Engineer: The target is antibiotic biosynthesis monooxygenase from Alphaproteobacteria: MGLHQDARYVVIFKSRIKPEVPGYYELADDLEQLAMDEFRCVARENFRNPNREGVSLSYWQSLDDIKAWKEAAKHRMAHKIGSERWYEDYALEICEIHRSYQMGDHDLG

The starting nanobody, numbered sequentially along its chain: EVQLVESGGGLVQAGGSLRLSCVASGITSISPFMAWYRQPPGNERDWVATIIRGVLLYADSVKGRFTVSRDNAKNTLYLQMNSLEPEDTATYYCWDFWRDIWGQGTLVTVSS

Modelled complex:
């Protein structure tokens, strides 16, 4: 259920948003859709706690796809679309998935 | 081919108003995420206003004076500029977030 078996890589984006973030969720949704539709992102998962801390996970088949997405997002965000007012802090990590299993797999036991 | 064309610029006296239009062609609908920027003579391009679906964002320097709106039936984005000041003199550009494309720009000159 939570596994993305076609993926080799996960990008972890951690953030803390400001208390008032008009347009943020609309932007995040558009970025997610763009990555999926145009940049070969295979899946995304998003979580945010009540303290405005969040994690966005995106799943990818190749580092080249991640690089292409990163440059496209960076190019757009360089235009200073008002997004500077949305984050208190953020961090990004790019990880290779070496092993996957889930509840109900034969290997879980 | 998708193109954005700005229009409505011109010479106006301080305190005046102009409405800029940005018309998209080659698509069935404009992007839900559009923005206006301006480039003053000899300076870098500055953010002016953004529309993300129904959410409107404005740079502090134009808030209360400028209004962005859209007409989906005409594939057109508008920028209503009121109480214009000489510092608003610039070439104004619209930008489509999804396609990452710009229009050609329309020059606004505010005299006085």
């Amino acid at each position: 259920m939570g596994l993305h078996q076609d993926a080799r890589y996960v990008v972890i984006f951690k953030s803390r948003i400001k208390p008032e973030v008009p347009g943020y969720y609309e932007l995040a949704d558009d970025l997610e859709q763009l990555a999926m539709d145009e940049f070969r992102c295979v899946a995304r998962e998003n979580f945010r706690n009540p303290n405005r801390e969040g994690v966005s996970l995106s799943y990818w088949q190749s580092l080249d796809d991640i690089k292409a997405w990163k440059e496209a997002a960076k190019h757009r965000m360089a235009h200073k679309i008002g997004s500077e007012r949305w984050y208190e802090d953020y961090a990004l990590e790019i990880c290779e998935i070496h092993r996957s299993y889930q509840m109900g797999d034969h290997d879980l036991g | 081919e998708v193109q954005l064309v700005e229009s409505g610029g011109g010479l106006v006296q301080a305190g005046g108003s102009l409405r800029l239009s940005c018309v998209a062609s080659g698509i069935t609908s404009i992007s839900p995420f559009m923005a206006w920027y301006r480039q003053p003579p000899g300076n870098e391009r500055d953010w002016v206003a953004t529309i993300i679906r129904g959410v409107l964002l404005y740079a502090d320097s134009v808030k209360g004076r400028f209004t962005v709106s859209r007409d989906n039936a005409k594939n057109t984005l508008y920028l209503q500029m009121n109480s214009l000041e000489p510092e608003d003199t610039a070439t104004y550009y619209c930008w489509d977030f999804w396609r990452d494309i710009w229009g050609q720009g329309t020059l606004v000159t505010v005299s006085s």

Analyst: All structures and binding effects here are computed, not measured.

Engineer: What do the binder edits Y58R and F97L do?

Analyst: Y58 in CDR2 grazes target R85, while F97 in CDR3 lies against target L27, L31 and R76, with a backbone hydrogen bond to R76. Predicted binding is weaker, so the parent stays. L97 touches target R76 and H79 but loses both leucines and the bond, suggesting that the ring fits this patch better.

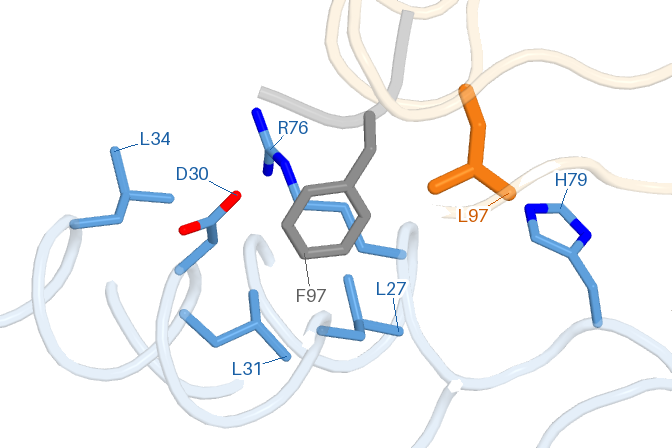
F97L near target L27, L31, R76 and H79, with the old side chain gray, the new one orange and target residues blue. These views use one predicted model apiece and draw its polar contacts as dashes; some don't hold up in repeat predictions, and the text doesn't count them.

Engineer: And R53E with L57P, both in CDR2?

Analyst: R53 forms salt bridges with target D29 and D30, and L57 touches target P22. The calculation strongly disfavors the pair and finds no reliable pose. Glutamate may repel the aspartates, and proline may distort the binder's backbone.

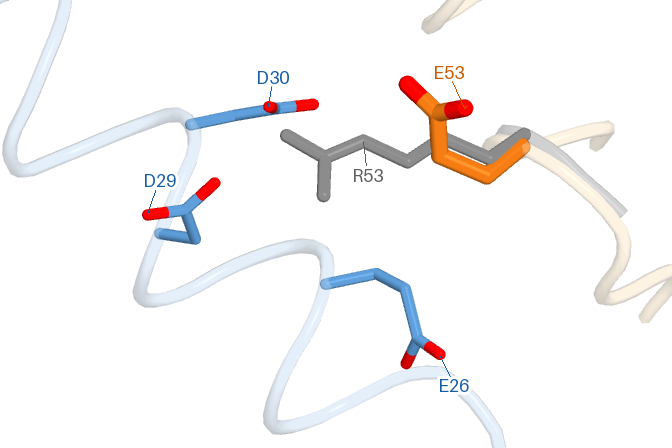
R53E, laid onto the parent's pose, near target E26, D29 and D30.

Engineer: What about R99Y and D100Q in CDR3?

Analyst: R99 only brushes target R76, while D100 rests against it and hydrogen-bonds to target H75. Predicted affinity decreases sharply. With no dependable pose, the loss of D100's interactions is only a possible cause.

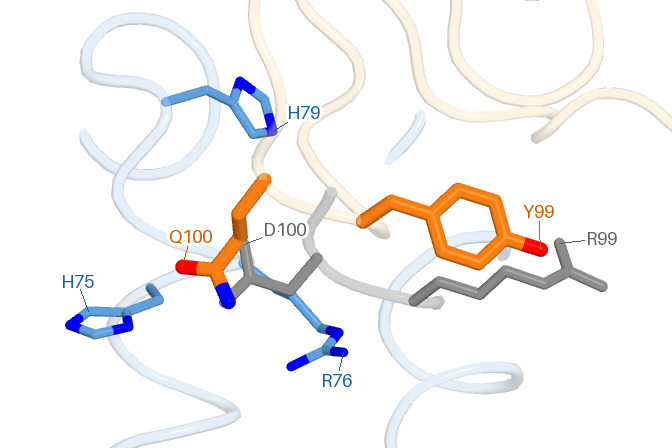
R99Y and D100Q near target H75, R76 and H79.

Engineer: How does F97L fare alongside V55F?

Analyst: V55 in CDR2 touches target P22, G23 and E26, and F97 covers target L27, L31 and R76. This comes out far behind in the prediction, with no settled placement. Extra bulk at 55 may compound the loss of the ring at 97.

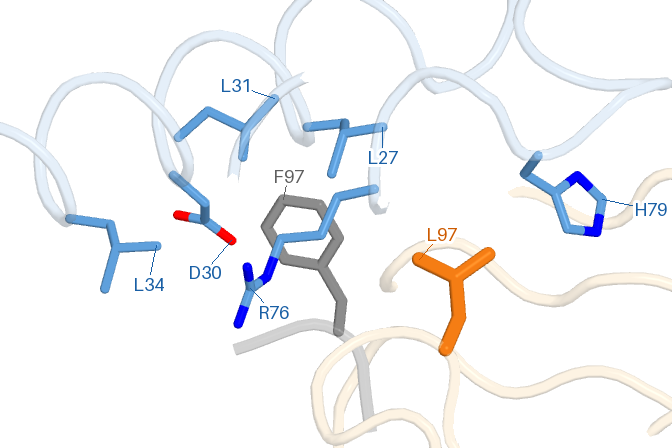
F97L near target L27, L31, R76 and H79.

Engineer: The next round pairs I52R with R53D.

Analyst: I52 in CDR2 meets target G23 and E26, while R53 pairs with target D29 and D30. Predicted binding is much weaker, and the pose is uncertain. Aspartate probably suits this acidic patch poorly, even with an arginine next door.

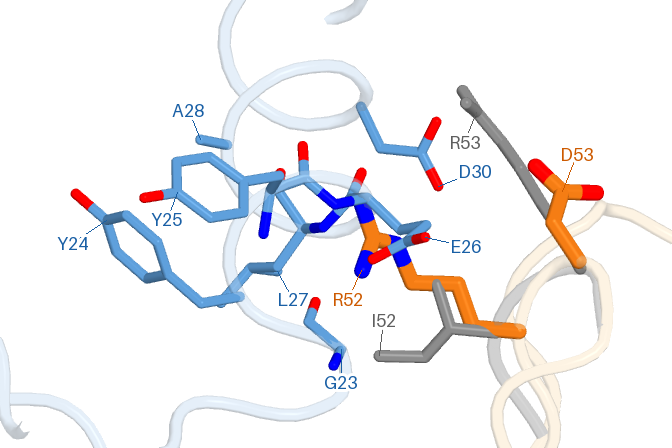
I52R and R53D, laid onto the parent's pose, near target G23, E26 and D30.

Engineer: What happens with F33Y and A59G?

Analyst: F33 in CDR1 touches target L27 and I81, while A59 in CDR2 has no consistent partner. Predicted affinity increases, making this the parent. Y33 keeps L27, gives up I81 and hydrogen-bonds to target D30, while G59 skims target R85. Binder W98 gains target L27, D30 and L31, though binder R53 loses its bridge to D29. The new hydroxyl may help, but neither edit is isolated.

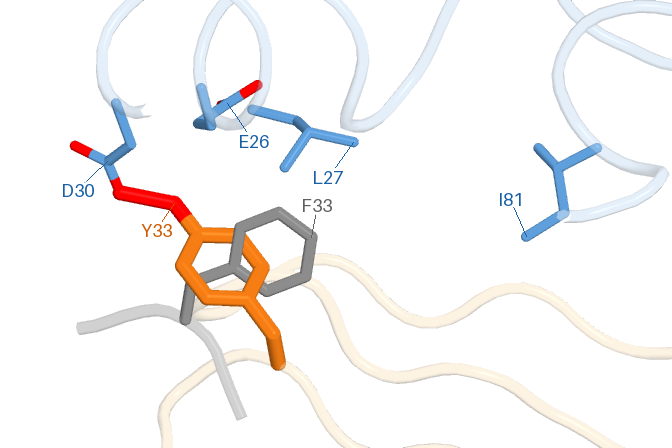
F33Y near target L27, D30 and I81.

Engineer: And P32R with G54E?

Analyst: Neither P32 in CDR1 nor G54 in CDR2 holds a steady target contact. Predicted binding is about the same, so neither edit is kept. R32 forms a salt bridge with target D30, and E54 finds no partner. The contacts don't explain why the bridge brings no net gain.

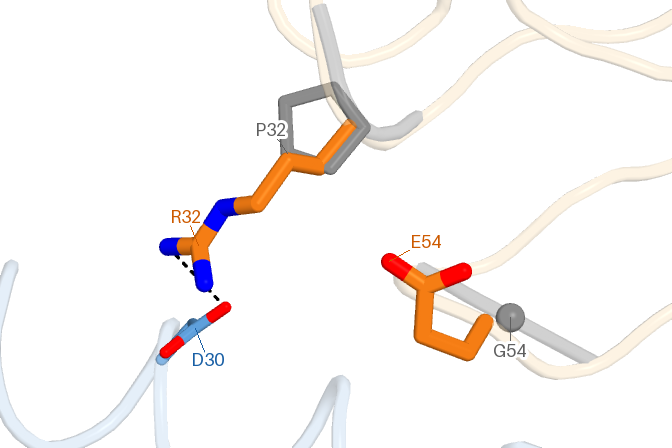
P32R and G54E, with target D30.

Engineer: Suppose P32R comes with Y33L instead.

Analyst: P32 has no regular contact, while Y33 touches target L27 and hydrogen-bonds to D30. The calculation favors this pair, and both carry forward. R32 bridges to target D30, L33 meets target I81, and the pose shifts, bringing binder I52 and R53 against target E26. Plausibly, arginine takes over the acidic partner while leucine supplies a nonpolar contact.

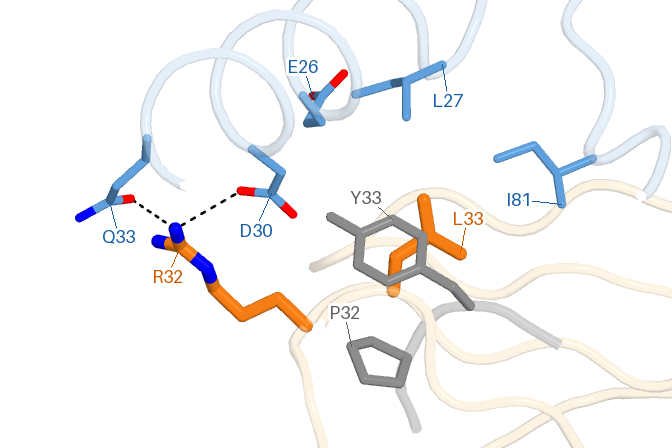
P32R and Y33L near target L27, D30 and I81.

Engineer: What does W95T do alone?

Analyst: W95 in CDR3 spans target R76, H79 and I81. The edit is predicted to weaken binding greatly. T95 holds no steady contact, probably because it is too short to cover the surface that the indole ring reaches.

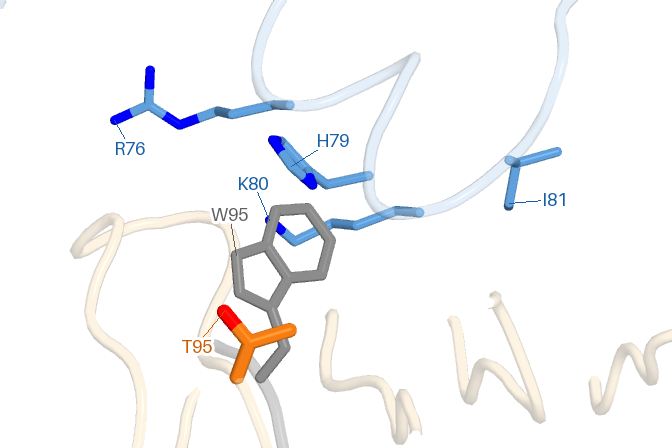
W95T near target R76, H79 and I81.

Engineer: How about R32Y and L33R?

Analyst: R32 pairs with target D30, and L33 leans on target I81. Predicted affinity falls steeply, with no trustworthy pose. Tyrosine cannot form the salt bridge, and a charge at 33 may sit badly beside the nonpolar I81.

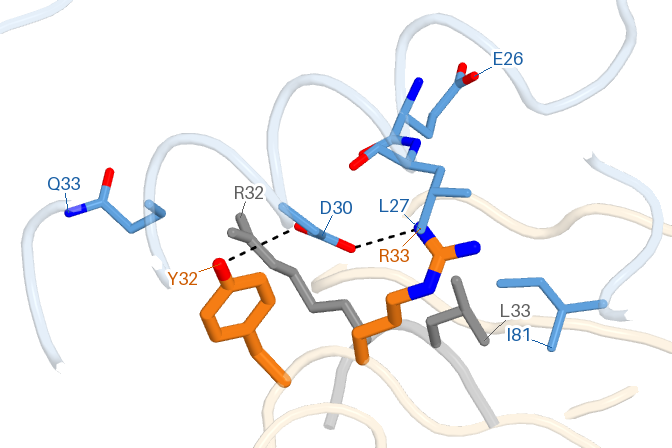
R32Y and L33R near target L27, D30 and I81.

Engineer: And R32N with L33F?

Analyst: These replace the same partners of target D30 and I81. The variant comes out far behind in the prediction. F33 reaches target L27, D30 and I81, but N32 has no lasting contact. The broader packing apparently cannot make up for the missing salt bridge.

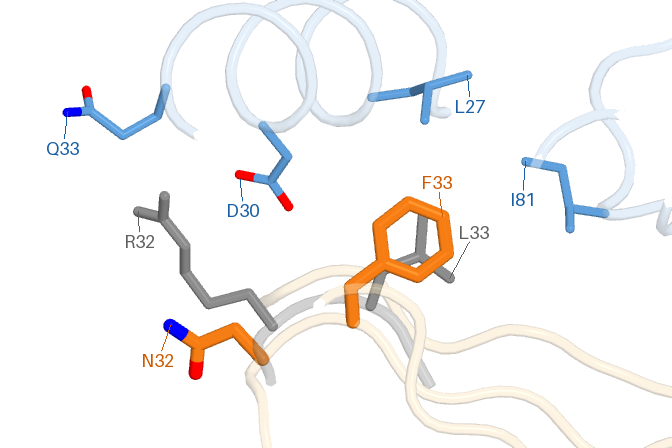
R32N and L33F near target L27, D30 and I81.

Engineer: What follows from R32K and R53L?

Analyst: Both arginines bridge to target D30, and R53 also bridges to D29 and touches E26. Predicted binding is weaker. K32 only grazes D30, and L53 retains just E26. Losing the bridges is the likely cost, and lysine's charge does not preserve the one at 32 in this variant.

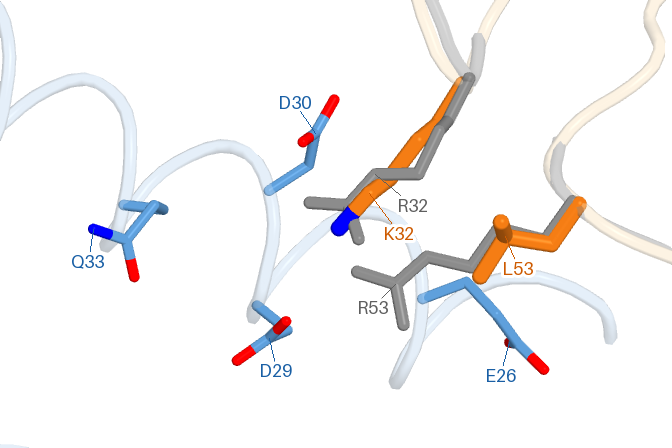
R32K and R53L near target E26, D29 and D30.

Engineer: What about W95L?

Analyst: The tryptophan lies across target R76, H79 and I81. Leucine is heavily disfavored by the calculation, and no clear pose emerges. Taken with W95T, this suggests that the site needs a broad ring, and that hydrophobicity alone is insufficient.

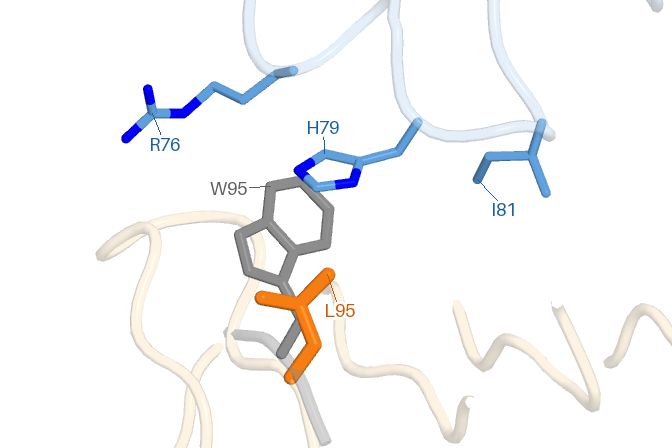
W95L near target R76, H79 and I81.

Engineer: And G54E by itself?

Analyst: G54 has no stable contact with the target. Predicted binding is stronger, so E54 joins the parent. It has no steady partner either, so the contacts leave the gain unexplained. This design differs from the earlier P32R and G54E variant only at 33, which implies that leucine is favored over tyrosine in this setting.

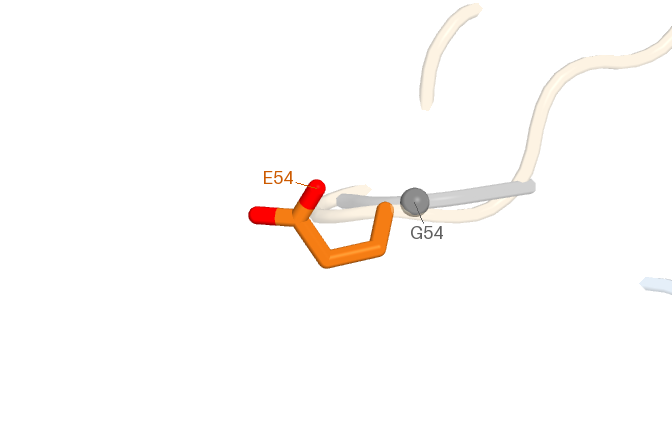
G54E, with no target residue close enough to be drawn.

Engineer: How does I52F fare?

Analyst: I52 sits against target G23 and E26. Predicted affinity decreases greatly. F52 keeps both contacts, but binder L33 loses target I81, so the larger ring may disturb nearby packing.

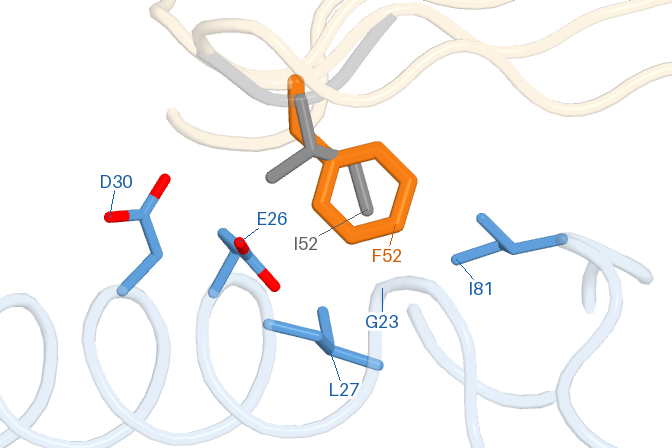
I52F near target G23, E26 and I81.

Engineer: And L57N with F97Y?

Analyst: L57 touches target P22, while F97 contacts target L27, D30, L31 and R76. The pair is predicted to weaken binding severely, leaving the pose unresolved. Both edits add polar groups at largely nonpolar contacts, and either could be responsible.

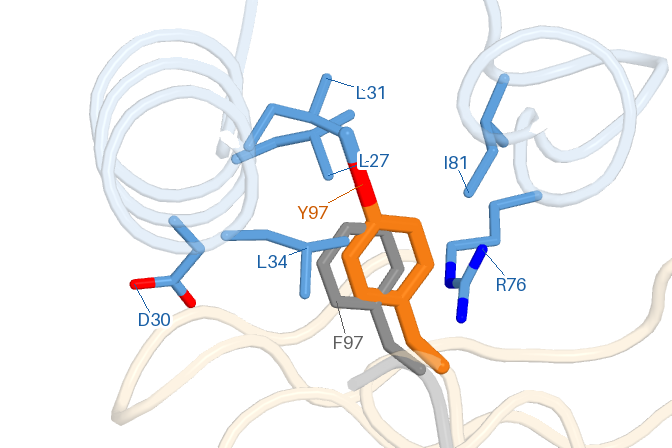
F97Y near target L27, D30, L31 and R76.

Engineer: Which design is best overall?

Analyst: The parent carrying P32R, F33L, G54E and A59G, which comes out far ahead of the start in the prediction and has a confidently modelled interface: EVQLVESGGGLVQAGGSLRLSCVASGITSISRLMAWYRQPPGNERDWVATIIREVLLYGDSVKGRFTVSRDNAKNTLYLQMNSLEPEDTATYYCWDFWRDIWGQGTLVTVSS

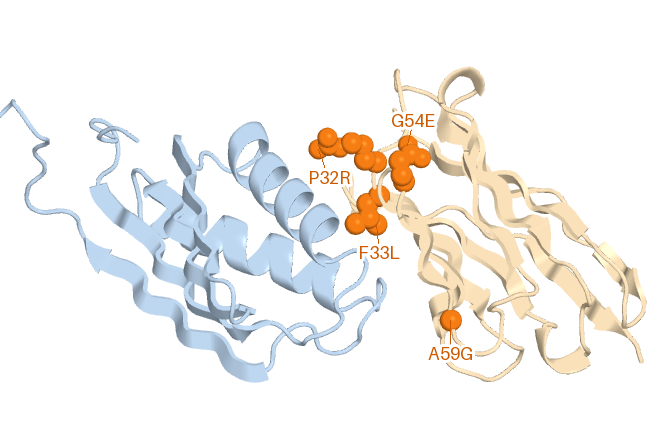
The whole final complex, with the target pale blue, the binder pale orange and side chains that differ from the start as orange spheres.

Engineer: What does this target want from a binder?

Analyst: The predictions favor arginines at binder 32 and 53, facing the target's acidic helix around D29 and D30. They also favor aromatic CDR3 residues, with W95 across target R76, H79 and I81, and F97 against target L27 and L31. Aliphatic side chains suit the nearby contacts: binder L33 on target I81, I52 and V55 by target E26, and L57 on target P22. Glutamate at binder 54 is favored for no evident contact reason.

Binder W98 and D100 also engage target R76, while framework Y37, W47, T50 and W102 line the target loop from H79 to G82, though none is edited alone.

The calculation argues most directly against shrinking W95 or putting phenylalanine at 52. On the less certain evidence of paired edits, it also disfavors acidic residues at 53, giving up either arginine, and replacing F97 with leucine or tyrosine.